# Designing a minibinder for a Bacteroidales DUF4252 domain-containing protein

Target sequence: MKIRLLFLFCLLTMLPTENRALSPRAAEKPTFTLTEGGAKVYYSFDHYAENPKMSRSFISGEMLKVASHSKLWKSSAWSISSVANRLTSVLSLHTHSMSTTKKVQEDMKKVSKIKAYELYMQTYWNDIKLIVFCHRGKGKVIEELLIFKFRSNYCSRVMQLTGKIQPEDITNIIKK

Starting binder: ESEYVKKVREYFKEELEYLKKKGKLSQAKDLARFFFRLILADDVDDEEEERALEELEREVEKEVDEAER

In silico complex, binder last:
Amino acid sequence: MKIRLLFLFCLLTMLPTENRALSPRAAEKPTFTLTEGGAKVYYSFDHYAENPKMSRSFISGEMLKVASHSKLWKSSAWSISSVANRLTSVLSLHTHSMSTTKKVQEDMKKVSKIKAYELYMQTYWNDIKLIVFCHRGKGKVIEELLIFKFRSNYCSRVMQLTGKIQPEDITNIIKK
Amino acid sequence: ESEYVKKVREYFKEELEYLKKKGKLSQAKDLARFFFRLILADDVDDEEEERALEELEREVEKEVDEAER
């Protein structure tokens, strides 16, 4: 079983440079995208910047450093207070619009095809669907966490975090 | 006012004092907007609580404007 996966992995590494590249036909290798706010991510949500149906909040850099120890993180359902000082950026998106939610579902489909992202978790309870993607760095460290949360067809949430995230931090973030 | 809104108010008061001590009060309005949008993106089930949070945001921004005079 693991040997079969290893041979597929080795076949991928026979391509010039990347063990996750399958062939020249996958010329769109996953690379960082620099967002309008300066975050380096594998998928950008900048296309929502002027959408009035999408509530968007973003923090990074010096402002995030200033806020990193704030108790205000405890007021959010996304309880990131314990990891806030290890983050380099936080993007939060929220919509009650069905048409914008459909666009978020399209974003999620695109994300699922990006090789840099690994499906970390997919769970359902009541009318909530939660899908979590991550990009791992060295060891168990997660350098990007991307969380999609849908409630029925009329509400969606996206949280995109960059930094040095441990797997145990994810449990605390999505506990609500 | 709910206990949740009282806690949010208390945390902003502490954050504003911190920003004053660090000479970073100029960042206070942007930080408040970020946190209120983050908080209001949550599943706030109570419309009265949601309205109280929106009013609190306006109060905090006004307080920052007055402190920067």
């Amino acid at each position: 079983m693991k040997i079969r996966l290893l041979f597929l992995f080795c076949l991928l590494t026979m391509l010039p440079t990347e063990n996750r590249a399958l062939s020249p036909r996958a010329a769109e290798k996953p690379t960082f995208t620099l967002t309008e706010g300066g975050a380096k991510v594998y998928y950008s949500f900048d296309h929502y910047a002027e959408n009035p149906k999408m509530s968007r909040s973003f923090i990074s850099g010096e402002m995030l450093k200033v806020a990193s120890h704030s108790k205000l993180w405890k007021s959010s359902a996304w309880s990131i207070s314990s990891v806030a000082n290890r983050l380099t950026s936080v993007l939060s998106l929220h919509t009650h619009s069905m048409s914008t939610t459909k666009k978020v579902q399209e974003d999620m489909k695109k994300v699922s095809k990006i090789k840099a992202y690994e499906l970390y978790m997919q769970t359902y309870w009541n009318d909530i669907k939660l899908i979590v993607f991550c990009h791992r760095g060295k060891g168990k460290v997660i350098e990007e966490l991307l969380i999609f949360k849908f409630r029925s067809n009329y509400c969606s949430r996206v949280m995109q975090l960059t930094g040095k995230i441990q797997p145990e931090d994810i449990t605390n973030i999505i506990k609500k | 006012e709910s206990e949740y809104v009282k806690k949010v108010r208390e945390y902003f008061k502490e954050e504003l004092e911190y920003l004053k001590k660090k000479g970073k009060l100029s960042q206070a309005k942007d930080l408040a907007r970020f946190f209120f949008r983050l908080i209001l993106a949550d599943d706030v089930d109570d419309e009265e609580e949601e309205r109280a949070l929106e009013e609190l945001e306006r109060e905090v921004e006004k307080e920052v404007d007055e402190a920067e005079r």

All structures and binding outcomes here are computer predictions rather than measurements.

## Round 1

Does I39Q leave the starting binder's predicted binding unchanged?

Prediction: No, it drops sharply. I39, in binder helix 2, rests against target S75. With polar glutamine there, no reliable complex emerges, suggesting that this spot needs a hydrophobic side chain. The starting binder remains the working design, the best so far.

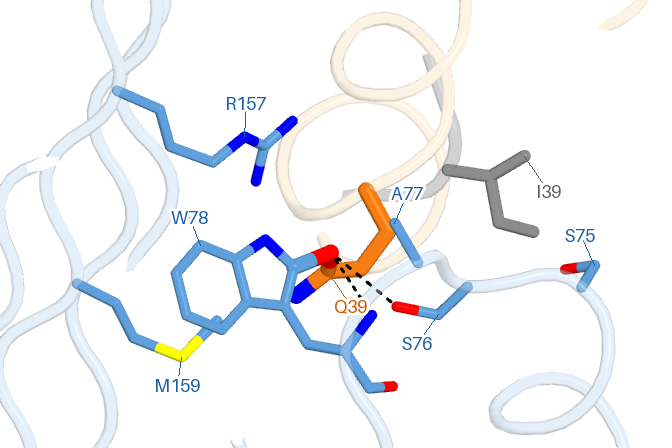
I39Q near target S75–W78, R157 and M159, with the old side chain gray, the new one orange and target residues blue. Throughout, dashed lines are the polar contacts of just the one model drawn; the text goes by what most predictions agree on, which may be fewer bonds.

## Round 2

Does D42S bring stronger predicted binding than the working design's?

Prediction: No, binding weakens greatly. D42, in the binder loop after helix 2, touches target S76 and A77 and hydrogen-bonds to the A77 backbone. Serine still touches A77 and gains a backbone hydrogen bond to target R157, but loses the other interactions. Aspartate's reach and charge probably matter, so D42 stays.

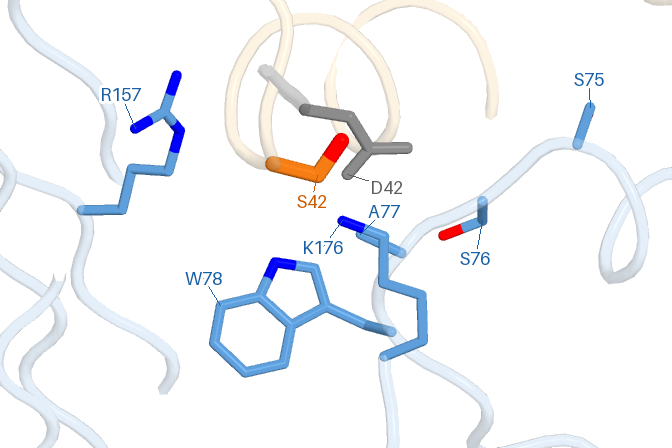
D42S with target S75–W78, R157 and K176.

## Round 3

Is the Q27Y variant expected to bind more tightly or more loosely than the working design?

Prediction: More tightly. Q27, in binder helix 2, only grazes target E62, M63 and V66. Tyrosine lies against all three, and its broad ring likely covers the nonpolar methionine and valine better. Q27Y enters the working design.

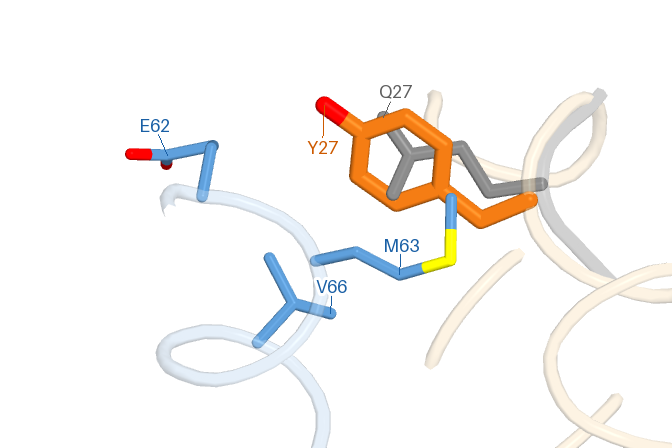
Q27Y with target E62, M63 and V66.

## Round 4

How does Y11N affect predicted recognition of the target?

Prediction: Recognition suffers badly. Y11, in binder helix 1, leans on target K71 and L72. Asparagine gives up both for a hydrogen bond to target S75, apparently a poor substitute for a ring against leucine and the lysine's hydrocarbon stem. Y11 is kept.

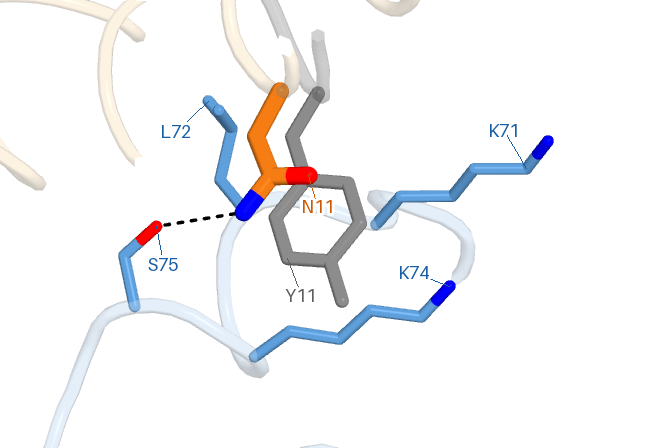
Y11N with target K71, L72, K74 and S75.

## Round 5

True or false: D42T boosts predicted affinity.

Prediction: False; affinity falls steeply. In the working design, the binder's loop aspartate hydrogen-bonds to target S76 and the A77 backbone and forms a salt bridge with R157. With threonine the binder docks differently, and this residue meets target W78, I80 and M159 instead. As with serine, a hydroxyl seems unable to replace the carboxylate. D42 stays.

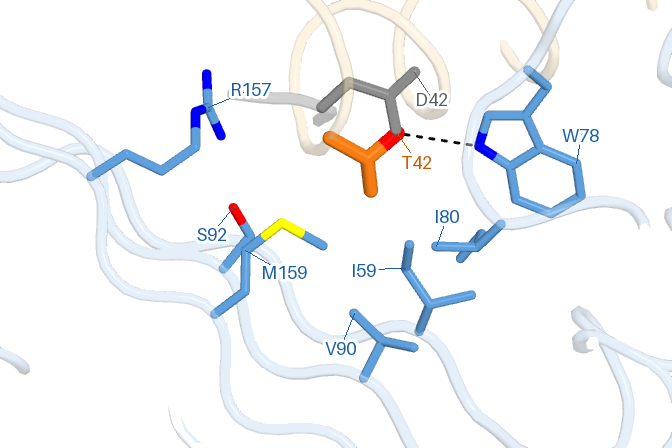
D42T, with the old binder overlaid on the new pose, among target residues including W78, I80, R157 and M159.

## Round 6

Does F12K leave predicted binding unchanged?

Prediction: No, it declines drastically. F12, in binder helix 1, makes a hydrophobic contact with target L72. The lysine variant has no dependable binding arrangement, perhaps because a charge is costly in this oily spot. F12 is retained.

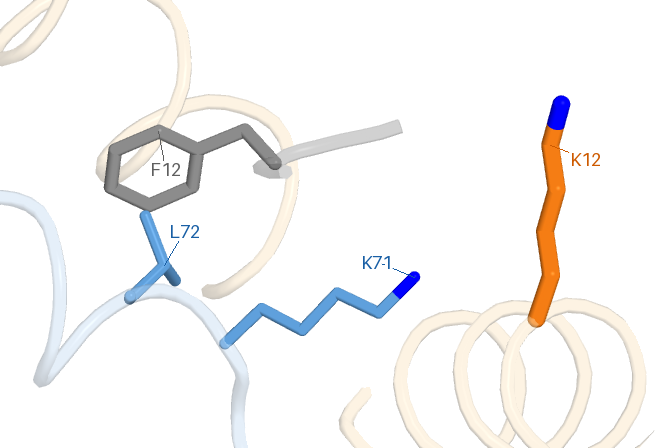
F12K, overlaid on the earlier design's pose, with target K71 and L72.

## Round 7

Does Y18H strengthen predicted binding?

Prediction: No, binding weakens. Y18, in binder helix 1, brushes target V66, whereas the smaller histidine makes no lasting target contact. A backbone hydrogen bond between binder L38 and target R157 also disappears. Tyrosine may help support the edge of the interface, and it stays.

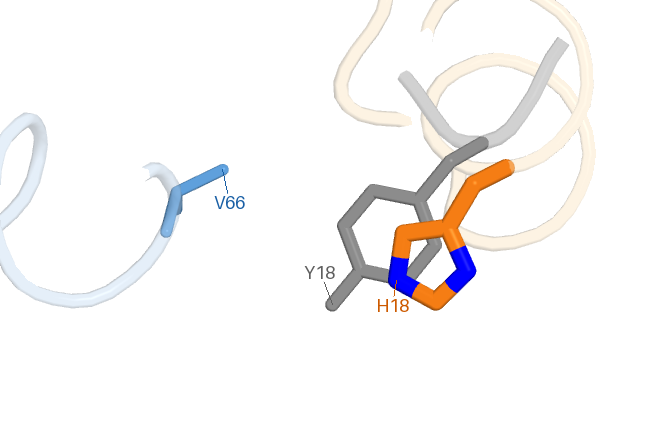
Y18H with target V66.

## Round 8

Is the D30G variant expected to bind more tightly or more loosely?

Prediction: More loosely. D30, in binder helix 2, sits against target M63, which glycine scarcely reaches. Binder F34 also loses contact with target F58. Removing the side chain probably costs both packing and helix stability, and D30 remains.

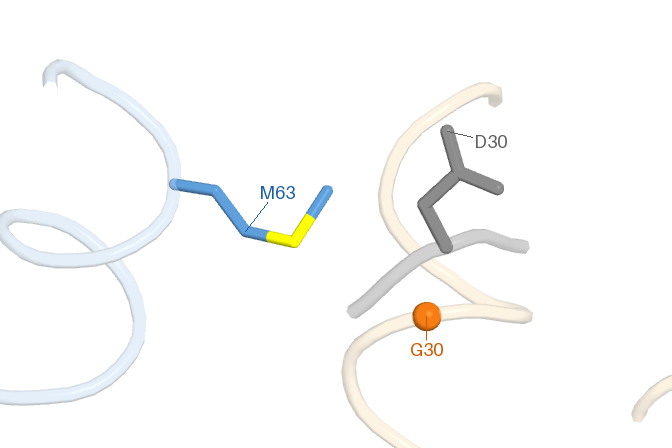
D30G with target M63.

## Round 9

What does R37K do to predicted recognition?

Prediction: Recognition improves. At this position in binder helix 2, arginine and lysine both hydrogen-bond to the backbone of target R56 and touch S57. The slimmer lysine may fit the strand more comfortably, but the contacts do not explain the gain. R37K joins Q27Y in the working design.

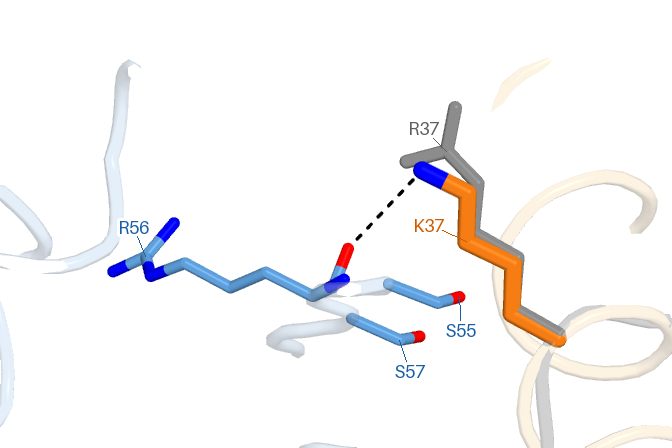
R37K with target S55, R56 and S57.

## Round 10

True or false: with K37 in place, Y11N raises predicted affinity.

Prediction: False; affinity drops heavily. Asparagine in binder helix 1 again trades tyrosine's contacts with target K71 and L72 for a hydrogen bond to S75. The same result in two backgrounds strengthens the case for a large ring here. Y11 stays.

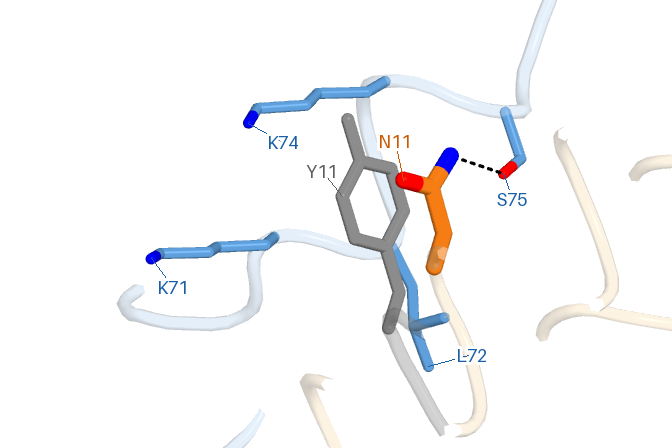
Y11N in the K37 binder, with target K71, L72, K74 and S75.

## Round 11

Does A41Y leave predicted binding unchanged?

Prediction: No, it goes down. A41, at the end of binder helix 2, nestles against target H94 and R157. Tyrosine touches H94 and H96 instead, and binder D42 loses its hydrogen bond to the target A77 backbone. The ring may be too bulky to preserve the fit, so A41 is kept.

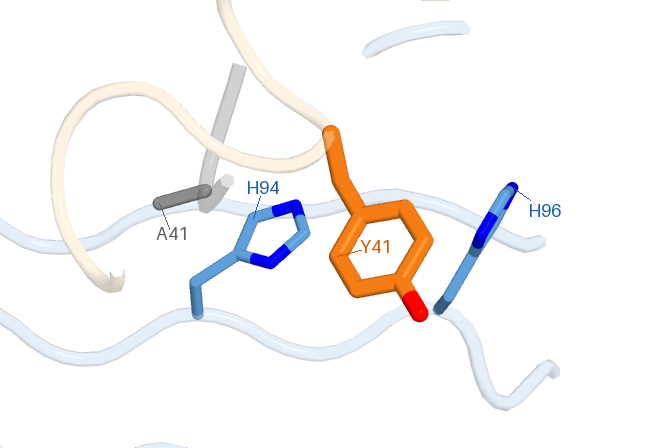
A41Y, with the old binder overlaid on the new pose, beside target H94 and H96.

## Round 12

Does S26G produce stronger predicted binding?

Prediction: No, binding weakens. Neither residue at this position in binder helix 2 touches the target consistently, so contacts offer no explanation. Glycine's flexibility might loosen the helix beside Y27. S26 remains.

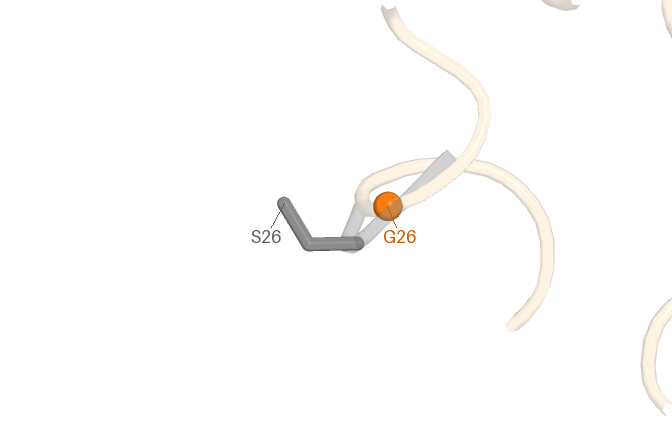
S26G, with no target residue close enough to draw.

## Round 13

Is the A41G variant expected to bind more tightly or more loosely?

Prediction: Far more loosely. At the end of binder helix 2, glycine forms a backbone hydrogen bond to target H96 but gives up alanine's packing against H94 and R157. Together with the tyrosine result, this suggests a space suited to a methyl group. A41 stays.

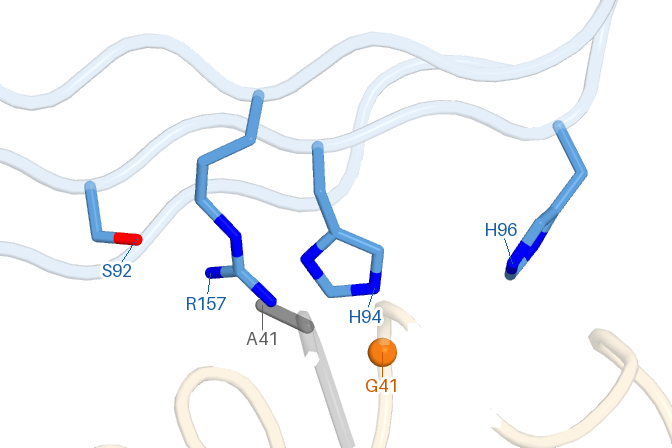
A41G with target S92, H94, H96 and R157.

## Round 14

How does D30P affect predicted recognition?

Prediction: Recognition looks essentially the same. Proline keeps the contact between binder helix 2 and target M63, and binder Y18 settles against target V66. Although proline often disrupts helices, it is tolerated here. Comparison with glycine suggests that having a side chain against M63 matters more than its charge. With no clear gain, D30 remains.

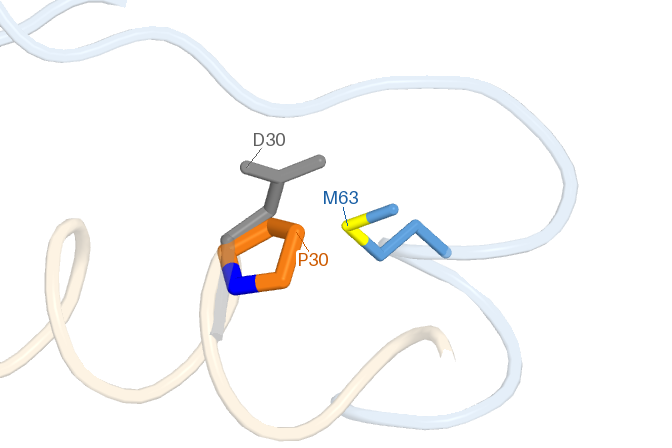
D30P with target M63.

## Round 15

True or false: L19R increases predicted affinity.

Prediction: False; affinity plunges. L19, in binder helix 1, only skims target V66, yet with arginine no credible complex forms. So light a contact hardly explains the loss; leucine may instead help hold the binder's helices together. L19 is retained.

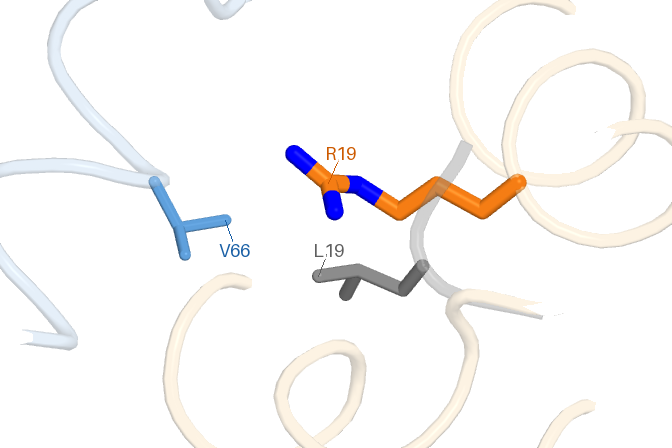
L19R with target V66.

## Round 16

Does Y27F leave predicted binding unchanged?

Prediction: No, it decreases. From binder helix 2, both rings lie against target E62, M63 and V66, so the contacts do not account for the difference. Tyrosine's hydroxyl may suit the polar surroundings of E62, though no hydrogen bond is evident. Y27 stays.

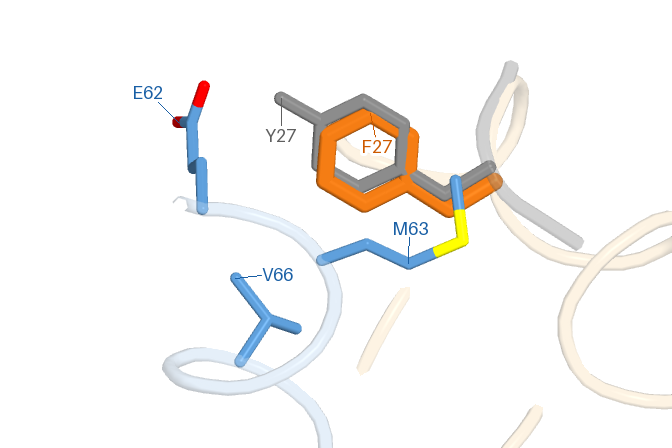
Y27F with target E62, M63 and V66.

## What the target wants from a binder

The best design overall is Q27Y/R37K, predicted to bind far better than the starting binder, with a confidently modelled interface.

Final binder: ESEYVKKVREYFKEELEYLKKKGKLSYAKDLARFFFKLILADDVDDEEEERALEELEREVEKEVDEAER

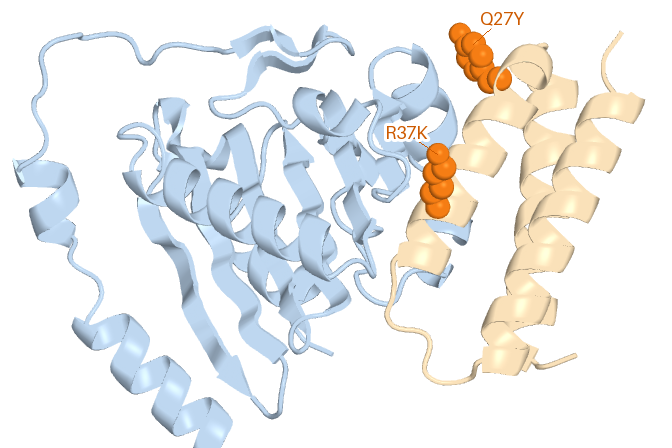
The final complex, with the target pale blue, the binder pale orange and side chains that differ from the start as orange spheres.

The predictions favor a hydrophobic center. Binder F34 spans target S57, F58, I59, W73 and V90, while binder L31, F35 and L38 cover the target's helical surface around M63, A67, L72 and W73. These positions were never varied, so their importance is inferred from contacts alone. Beside them, the predictions favor binder rings Y11 and F12 against target L72, binder I39 against target S75, and tyrosine at binder position 27 over target E62, M63 and V66.

Around this center, the favored binder residues are lysine at 37 for the target R56 backbone, small alanine at 41 against target H94 and R157, and aspartate at 42 for target A77 and R157. Binder E14 and D43, both untested, add salt bridges to target K71 and to K149 and R151, respectively. Binder position 30 accepts aspartate or proline against target M63.

The predictions argue against polar or charged replacements at binder positions 11, 12, 19 and 39, histidine at 18, small hydroxyl side chains at 42, a bulky ring at 41, and glycine at 26, 30 or 41, even where the original residue has little contact with the target.